A glutamate sits in a loop of the target, in a stretch where acidic and oily side chains alternate. Around it lie more loops, a little strand and a few short pieces of helix, and together they form the site. The target is a JAB domain-containing protein from Pseudomonas aeruginosa, or possibly one domain of it, and the binder is a 63-residue minibinder. Every structure and every verdict on binding here comes from computation, and nothing has been measured.

The target sequence: MMAPRMRASTRAATRRDEDLLVQRAIAVLERRMFRHGQDLLCPRRLRQYLRLRLVGKCEEVFAAVFLDAQCRAFAFETLFRGTVNAAPMYARVVVKRALRHNAVGVVVAHNHPSGLATPSQADIAATRQLKAALNLVDIELLDHFVIGRGEPFSIFDAQLL

The starting binder: MRRITLEDLTAEFREKYRNYGGSASASYWRRVARAIEKAGRRHGVSEDDLAEFRRRAEDIISQ

Backbone model:
Amino acid sequence: MMAPRMRASTRAATRRDEDLLVQRAIAVLERRMFRHGQDLLCPRRLRQYLRLRLVGKCEEVFAAVFLDAQCRAFAFETLFRGTVNAAPMYARVVVKRALRHNAVGVVVAHNHPSGLATPSQADIAATRQLKAALNLVDIELLDHFVIGRGEPFSIFDAQLL
Amino acid sequence: MRRITLEDLTAEFREKYRNYGGSASASYWRRVARAIEKAGRRHGVSEDDLAEFRRRAEDIISQ
């Protein structure tokens, strides 16, 4: 019992230590991104943050980062879990939350549990609809990142809209 | 209460671009400029001033 419990306890302790490290990294990135007066938009830190929050998840997670009038990231929200092909549902929820935050800009991201960062046609269509919906209320969609293994894929920089 | 001006929008964009311009594409920075423009519109900046802001932002990006 002790030998198996020691191995299980050692693995649980190692996983707990790894989880703590991830949480500390998230806290550092959030401090850098959300700090008032010094929270300047930095695309590299934003990509790192989104990657850290979304990589390795067992299901698709769709999330948004909201930007204030100085284009500083000030809030992160997970909006959907599981496979989502309902573009109107994406846009309605994102617009509602962006208005609630009084955001002028939004960055969205989702992960592919497969590890492939290539966007689907449904991802592209949903992004186009979301961009149009946000524009109607004077909010800029700055990007949509797809998170897999490796570097986040930017739908906007790939010119897929 | 101080009104937001064309010079305020220009300074905001220039500061961000100075600090982070090399870390993203020109297309990204045009989207940032559009976000700042939209913030200006919310705060009552005239469309003439917003058009000038767009021109100034493009000049900064294209340098």

The binder meets the site with two helices and the loop between them. The first helix lies along target residues L40 to C42 and Q70, and the second runs past the acidic stretch from target D138 to D143. Each trial mutates the best design so far, the parent sequence, and is judged against it.

Is the E12→L variant predicted to hold onto the target as well as before? Yes, and even better. On the binder's first helix, both glutamate and leucine rest against target Q70. Nearby, binder K16 gains a salt bridge to target D39, while binder Y20 trades some contacts. Removing a negative charge near D39 may help, though the unchanged contact at position 12 explains little. L12 joins the parent sequence.

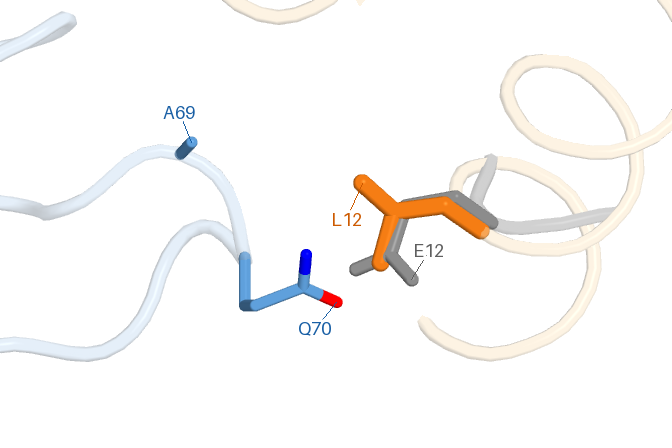
E12→L beside target A69 and Q70, with the old side chain in gray, the new one in orange and the target's residues in blue. Throughout, dashed lines are the polar contacts of just the one model drawn; only those that persist from model to model count as bonds in the text.

Hypothetically, would S23→D make this binder worse at binding the target or better? Better, by prediction. The serine, at the end of the first helix, only grazes target C42 and P43. The aspartate settles against target P43 and R44, forms a salt bridge with R44, and hydrogen bonds through its backbone to target R47. An acid plausibly suits this positively charged patch. D23 is carried forward.

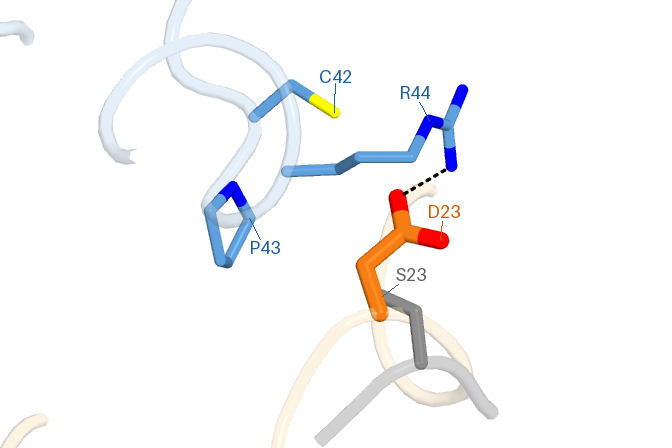
S23→D with target C42, P43 and R44.

Does R31→K make this a better binder in the model? No, a worse one. From the second helix, the arginine forms salt bridges with target D143 and D157, hydrogen bonds to the backbone of target L142, and lies against L142 and F156. Lysine keeps the nonpolar contacts and touches target E140, but loses the bridges and the hydrogen bond. Charge alone seems insufficient: arginine's longer reach and broad guanidinium group can serve several partners at once. R31 stays.

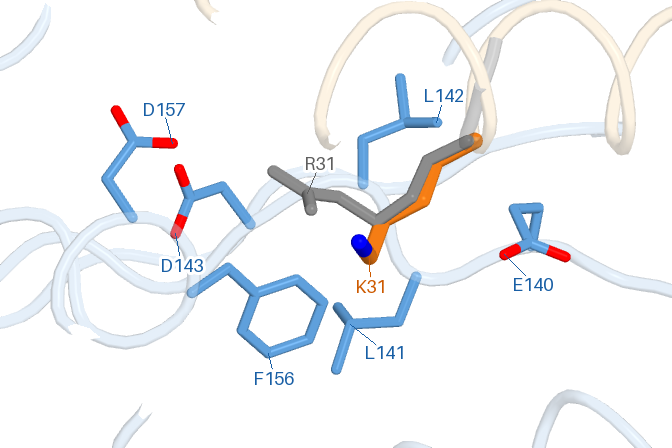
R31→K among target E140, L141, L142, D143, F156 and D157.

Would you expect R34→Y to help this binder engage the target? No, it should hinder engagement. One turn along the helix, R34 makes a salt bridge with target E140. Tyrosine still leans on that glutamate but has no charge to offer it, which probably accounts for the loss. The links from binder K16 and Y20 to target D39 also disappear. The parent sequence keeps R34.

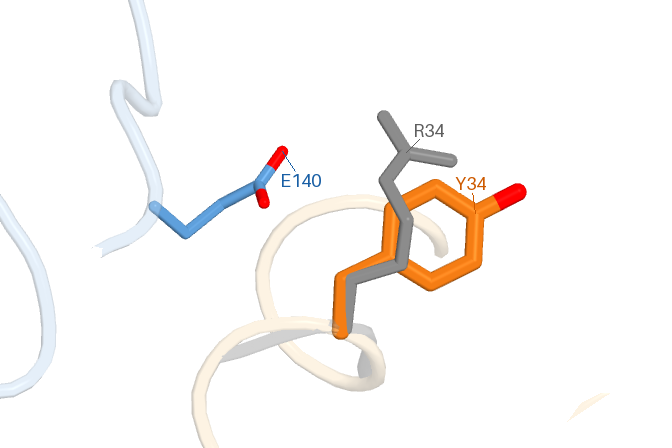
R34→Y next to target E140.

Does the L12→E/D23→A variant still hold onto the target as well as before? No, its predicted hold is far weaker. E12 remains against target Q70 but puts a negative charge near target D39. A23 gives up the salt bridge to target R44 and the hydrogen bond to R47, and only brushes P43 and R47. Either mutation could be costly, and this trial alone cannot separate them. Neither is kept.

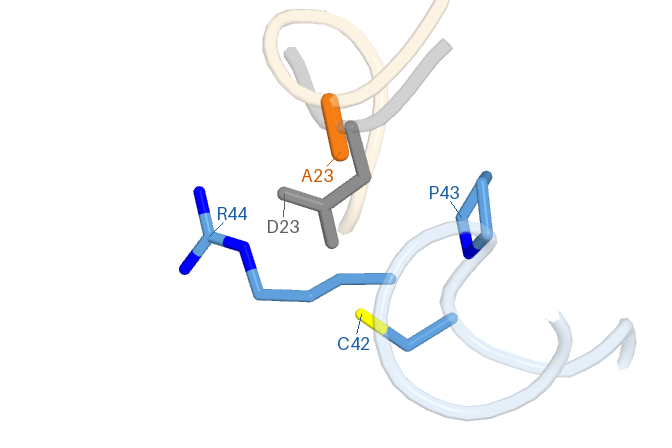
D23→A with target C42, P43 and R44.

Would L12→E on its own make the modelled binding worse or better? Neither, to any clear degree. The glutamate makes only a glancing contact with target Q70, where leucine lies against it. This points to D23→A as the main source of the previous loss. It also tempers the first trial, since with D23 present leucine's advantage is no longer evident, and the contacts do not say why. L12 remains.

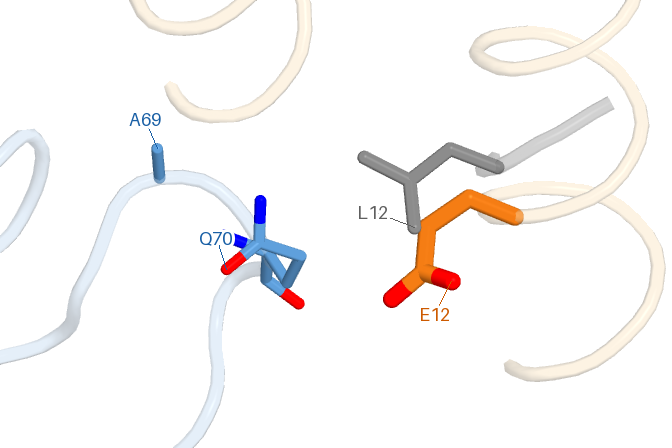
L12→E beside target A69 and Q70.

Does R31→M/K38→N make for a better predicted binder? No, a far worse one. Methionine keeps contact with target L142 and F156 but loses all of R31's polar bonds. Further along the second helix, asparagine gives up K38's salt bridge to target E140 and hydrogen bond to N135, bonding instead to the backbone of D138. Binder R34 loses its bridge to E140 too. Stripping two positive charges from an acidic surface is the likely cause, though their shares are unresolved. Both mutations are dropped.

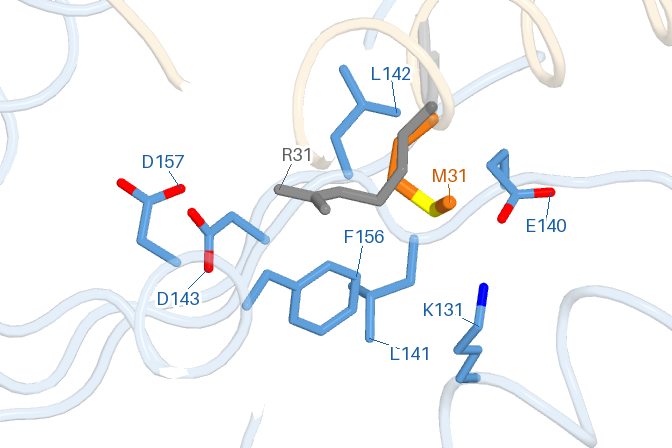
R31→M among target K131, E140, L141, L142, D143, F156 and D157.

Should we expect L12→M to help the binder engage the target? No, predicted engagement seems unaffected. Methionine rests against target Q70 just as leucine does, and nothing else shifts. With a branched, a flexible and an acidic side chain all faring alike in this parent sequence, position 12 looks permissive. Leucine stays.

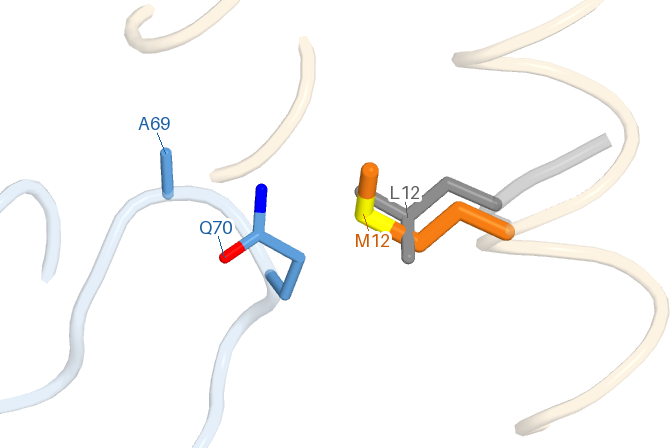
L12→M beside target A69 and Q70.

Is the K38→R/R42→F variant computed to hold on as well as before? Yes, just as well. R38 keeps the lysine's bonds to target N135 and E140, and adds a salt bridge to D138 and a hydrogen bond to the backbone of I139. F42 abandons the arginine's hydrogen bonds to target N102, A103 and D138 and touches A69 instead. A gain may offset a loss, or neither may matter much. The parent sequence is unchanged.

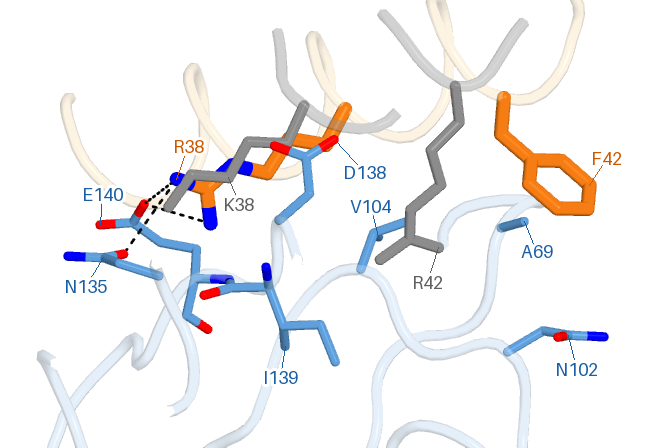
K38→R/R42→F with target A69, N102, V104, N135, D138, I139 and E140.

Hypothetically, would R34→H/A35→S make binding worse or better? Worse, the prediction says. Histidine, mostly neutral, stays against target E140 without the salt bridge, much as tyrosine did. Serine, also on the second helix, loses the alanine's contact with target V104, and its hydroxyl may sit poorly by that nonpolar strand residue. The lost bridge fits the earlier result at position 34, but the two effects cannot be separated. Neither mutation is retained.

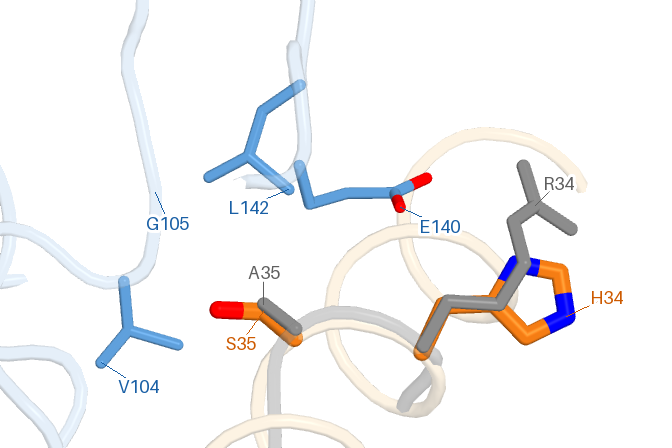
R34→H/A35→S with target V104, G105, E140 and L142.

Does R31→M alone make this a better binder, as modelled? No, a far worse one. Methionine still lies against target L142 and F156, but the bridges to D143 and D157 and the backbone hydrogen bond vanish, as does binder R34's bridge to target E140. This mutation is therefore enough for a large loss without K38→N. Lysine's milder penalty suggests that positive charge helps here even without arginine's bonds. R31 stays.

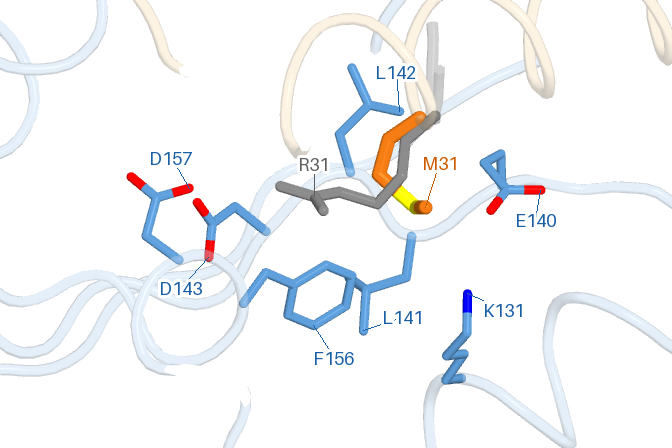
R31→M among target K131, E140, L141, L142, D143, F156 and D157.

Would you expect Y28→R to help engagement? No, it is predicted to hinder it. Early in the second helix, the tyrosine lies between target P43 and L142. Arginine keeps only the proline contact, and binder Y20 and D23 each lose some of their hold on the target. This nonpolar spot probably suits a ring better than a flexible, charged side chain. Y28 remains in the parent sequence.

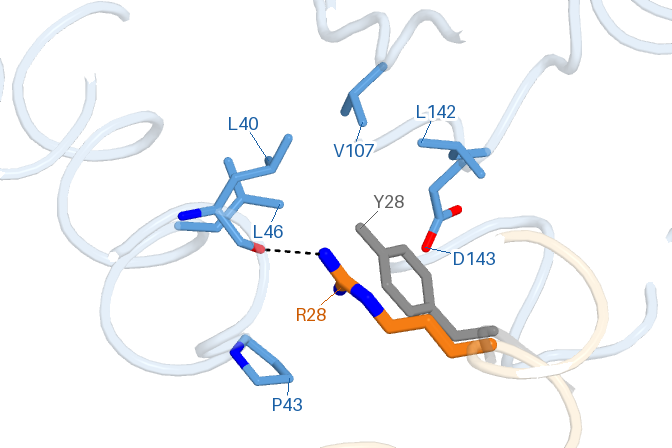
Y28→R with target L40, P43, L46, V107, L142 and D143.

Does the Y28→F/A35→M variant still hold onto the target as well as before? Yes, and the prediction is even better. Phenylalanine keeps a ring against target P43 and exchanges L142 for L41. Where alanine reached only target V104 and E140, methionine extends to L67, C71, G105 and L142 as well. Filling that largely hydrophobic hollow is an appealing explanation, but neither mutation is tried alone, so the credit belongs to the pair. Both enter the parent sequence.

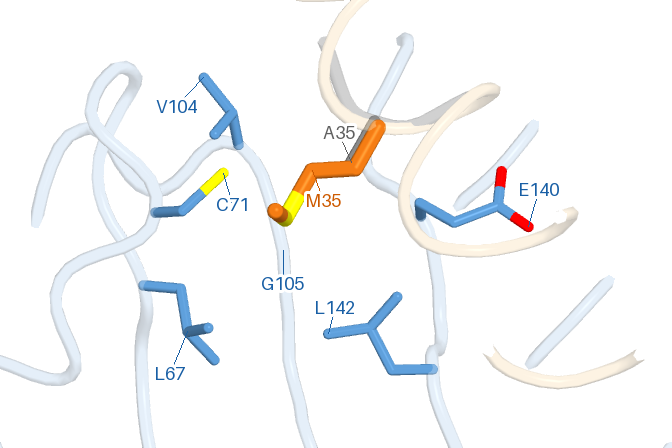
A35→M among target L67, C71, V104, G105, E140 and L142.

Would R42→Q make predicted binding worse or better? Neither better nor worse. Late in the second helix, the arginine hydrogen bonds to target N102 and the backbones of A103 and D138, and touches V104. Glutamine keeps only the bond to D138. The others evidently add little, perhaps because water can replace them at the rim of the site. R42 stays.

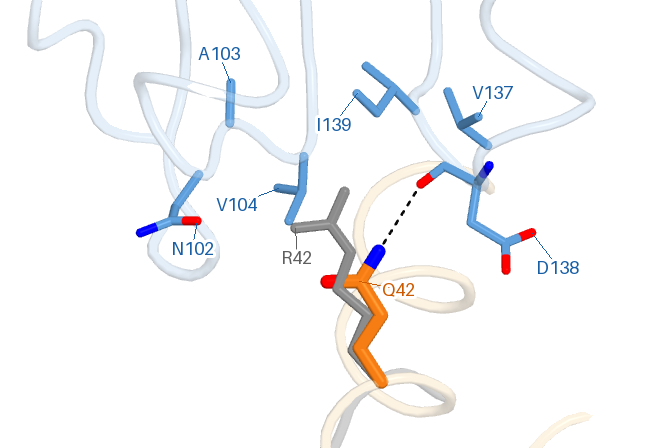
R42→Q with target N102, A103, V104, V137, D138 and I139.

Does E15→R make this a better binder in the model? No, it is no different. The glutamate, on the first helix, sits near the like charge of target D39. Arginine removes that pairing but finds no lasting contact of its own. Any repulsion is probably weak and screened by solvent. E15 is kept.

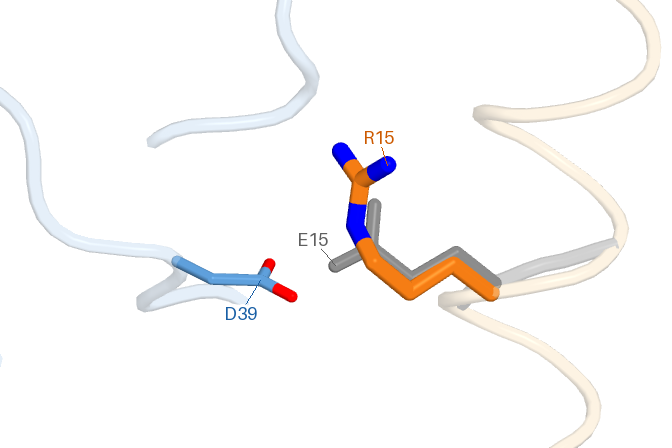
E15→R near target D39.

Would you expect A39→G to help the binder engage the target? No, computed engagement seems unaffected. The alanine's methyl group, on the second helix, rests against target A69 and V104, which glycine only skims. Neither that small contact nor glycine's lower helix propensity appears to count for much here. A39 remains.

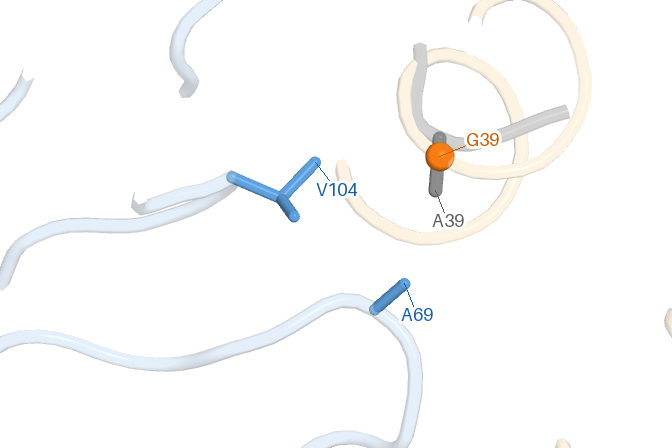
A39→G with target A69 and V104.

Is the I4→V variant predicted to hold on as well as before? Yes, just as well. Position 4 lies in a loop near the binder's N-terminus, and neither side chain keeps any contact with the target. A conservative change away from the interface has little to act on. I4 stays.

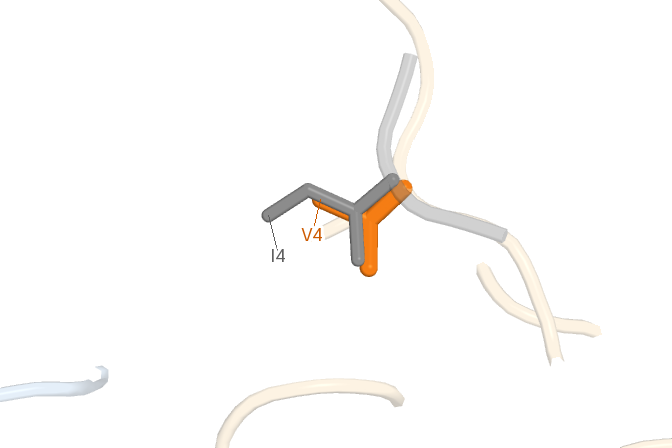
I4→V, with no target residue close enough to be drawn.

Hypothetically, would N19→A/H43→Q make this binder worse or better? Neither, by prediction. In this parent sequence, position 19 on the first helix has no persistent target contact as asparagine or as alanine. On the second helix, H43 only grazes target A69, and glutamine loses even that. Both positions appear peripheral, and the mutations are not taken up.

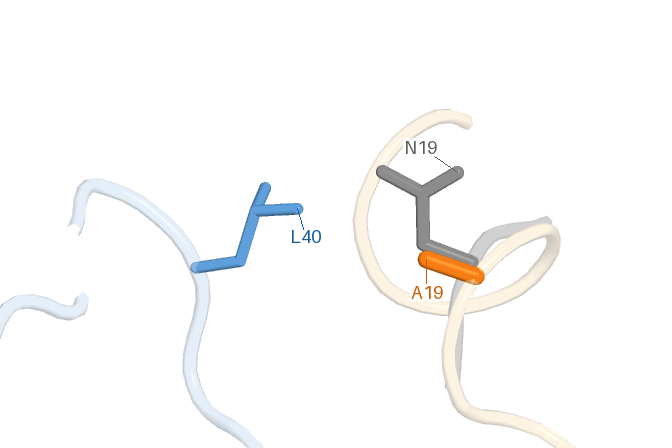
N19→A near target L40.

The best design overall is the parent sequence carrying E12→L/S23→D/Y28→F/A35→M. It is predicted to bind far better than the start, with a confidently modelled interface.

Its sequence: MRRITLEDLTALFREKYRNYGGDASASFWRRVARMIEKAGRRHGVSEDDLAEFRRRAEDIISQ

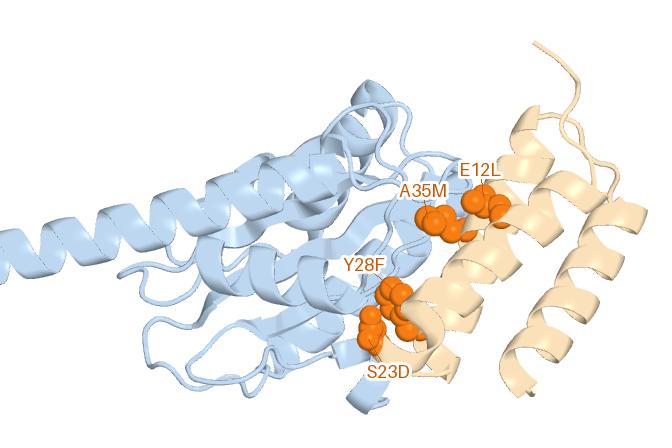
The whole final complex, with the target in pale blue, the binder in pale orange and the side chains that differ from the start as orange spheres.

So what does this target want from a binder? The predictions favor positive charge along its acidic stretch. Above all, that means arginine at binder position 31, reaching target D143, D157 and the backbone of L142; lysine falls short there, and methionine far shorter. They also favor arginine at 34, paired with target E140, over an uncharged ring. Binder position 38 carries lysine well and arginine seems acceptable, though it is never changed alone.

At the basic patch around target R44 and R47, the predictions favor aspartate at binder position 23 over serine or alanine, although the final model shows it touching R44 without the earlier salt bridge. Between the charged regions they favor hydrophobic side chains, supported as a pair: phenylalanine at 28 against target L41 and P43, and methionine at 35 in the hollow by target L67, C71 and V104. Arginine at 28 is best avoided.

Binder positions 4, 15, 19, 39, 42 and 43 tolerate the changes tried, as does 12 once D23 is present. Position 42 is a reminder that a residue can make handsome hydrogen bonds and still add little to predicted binding.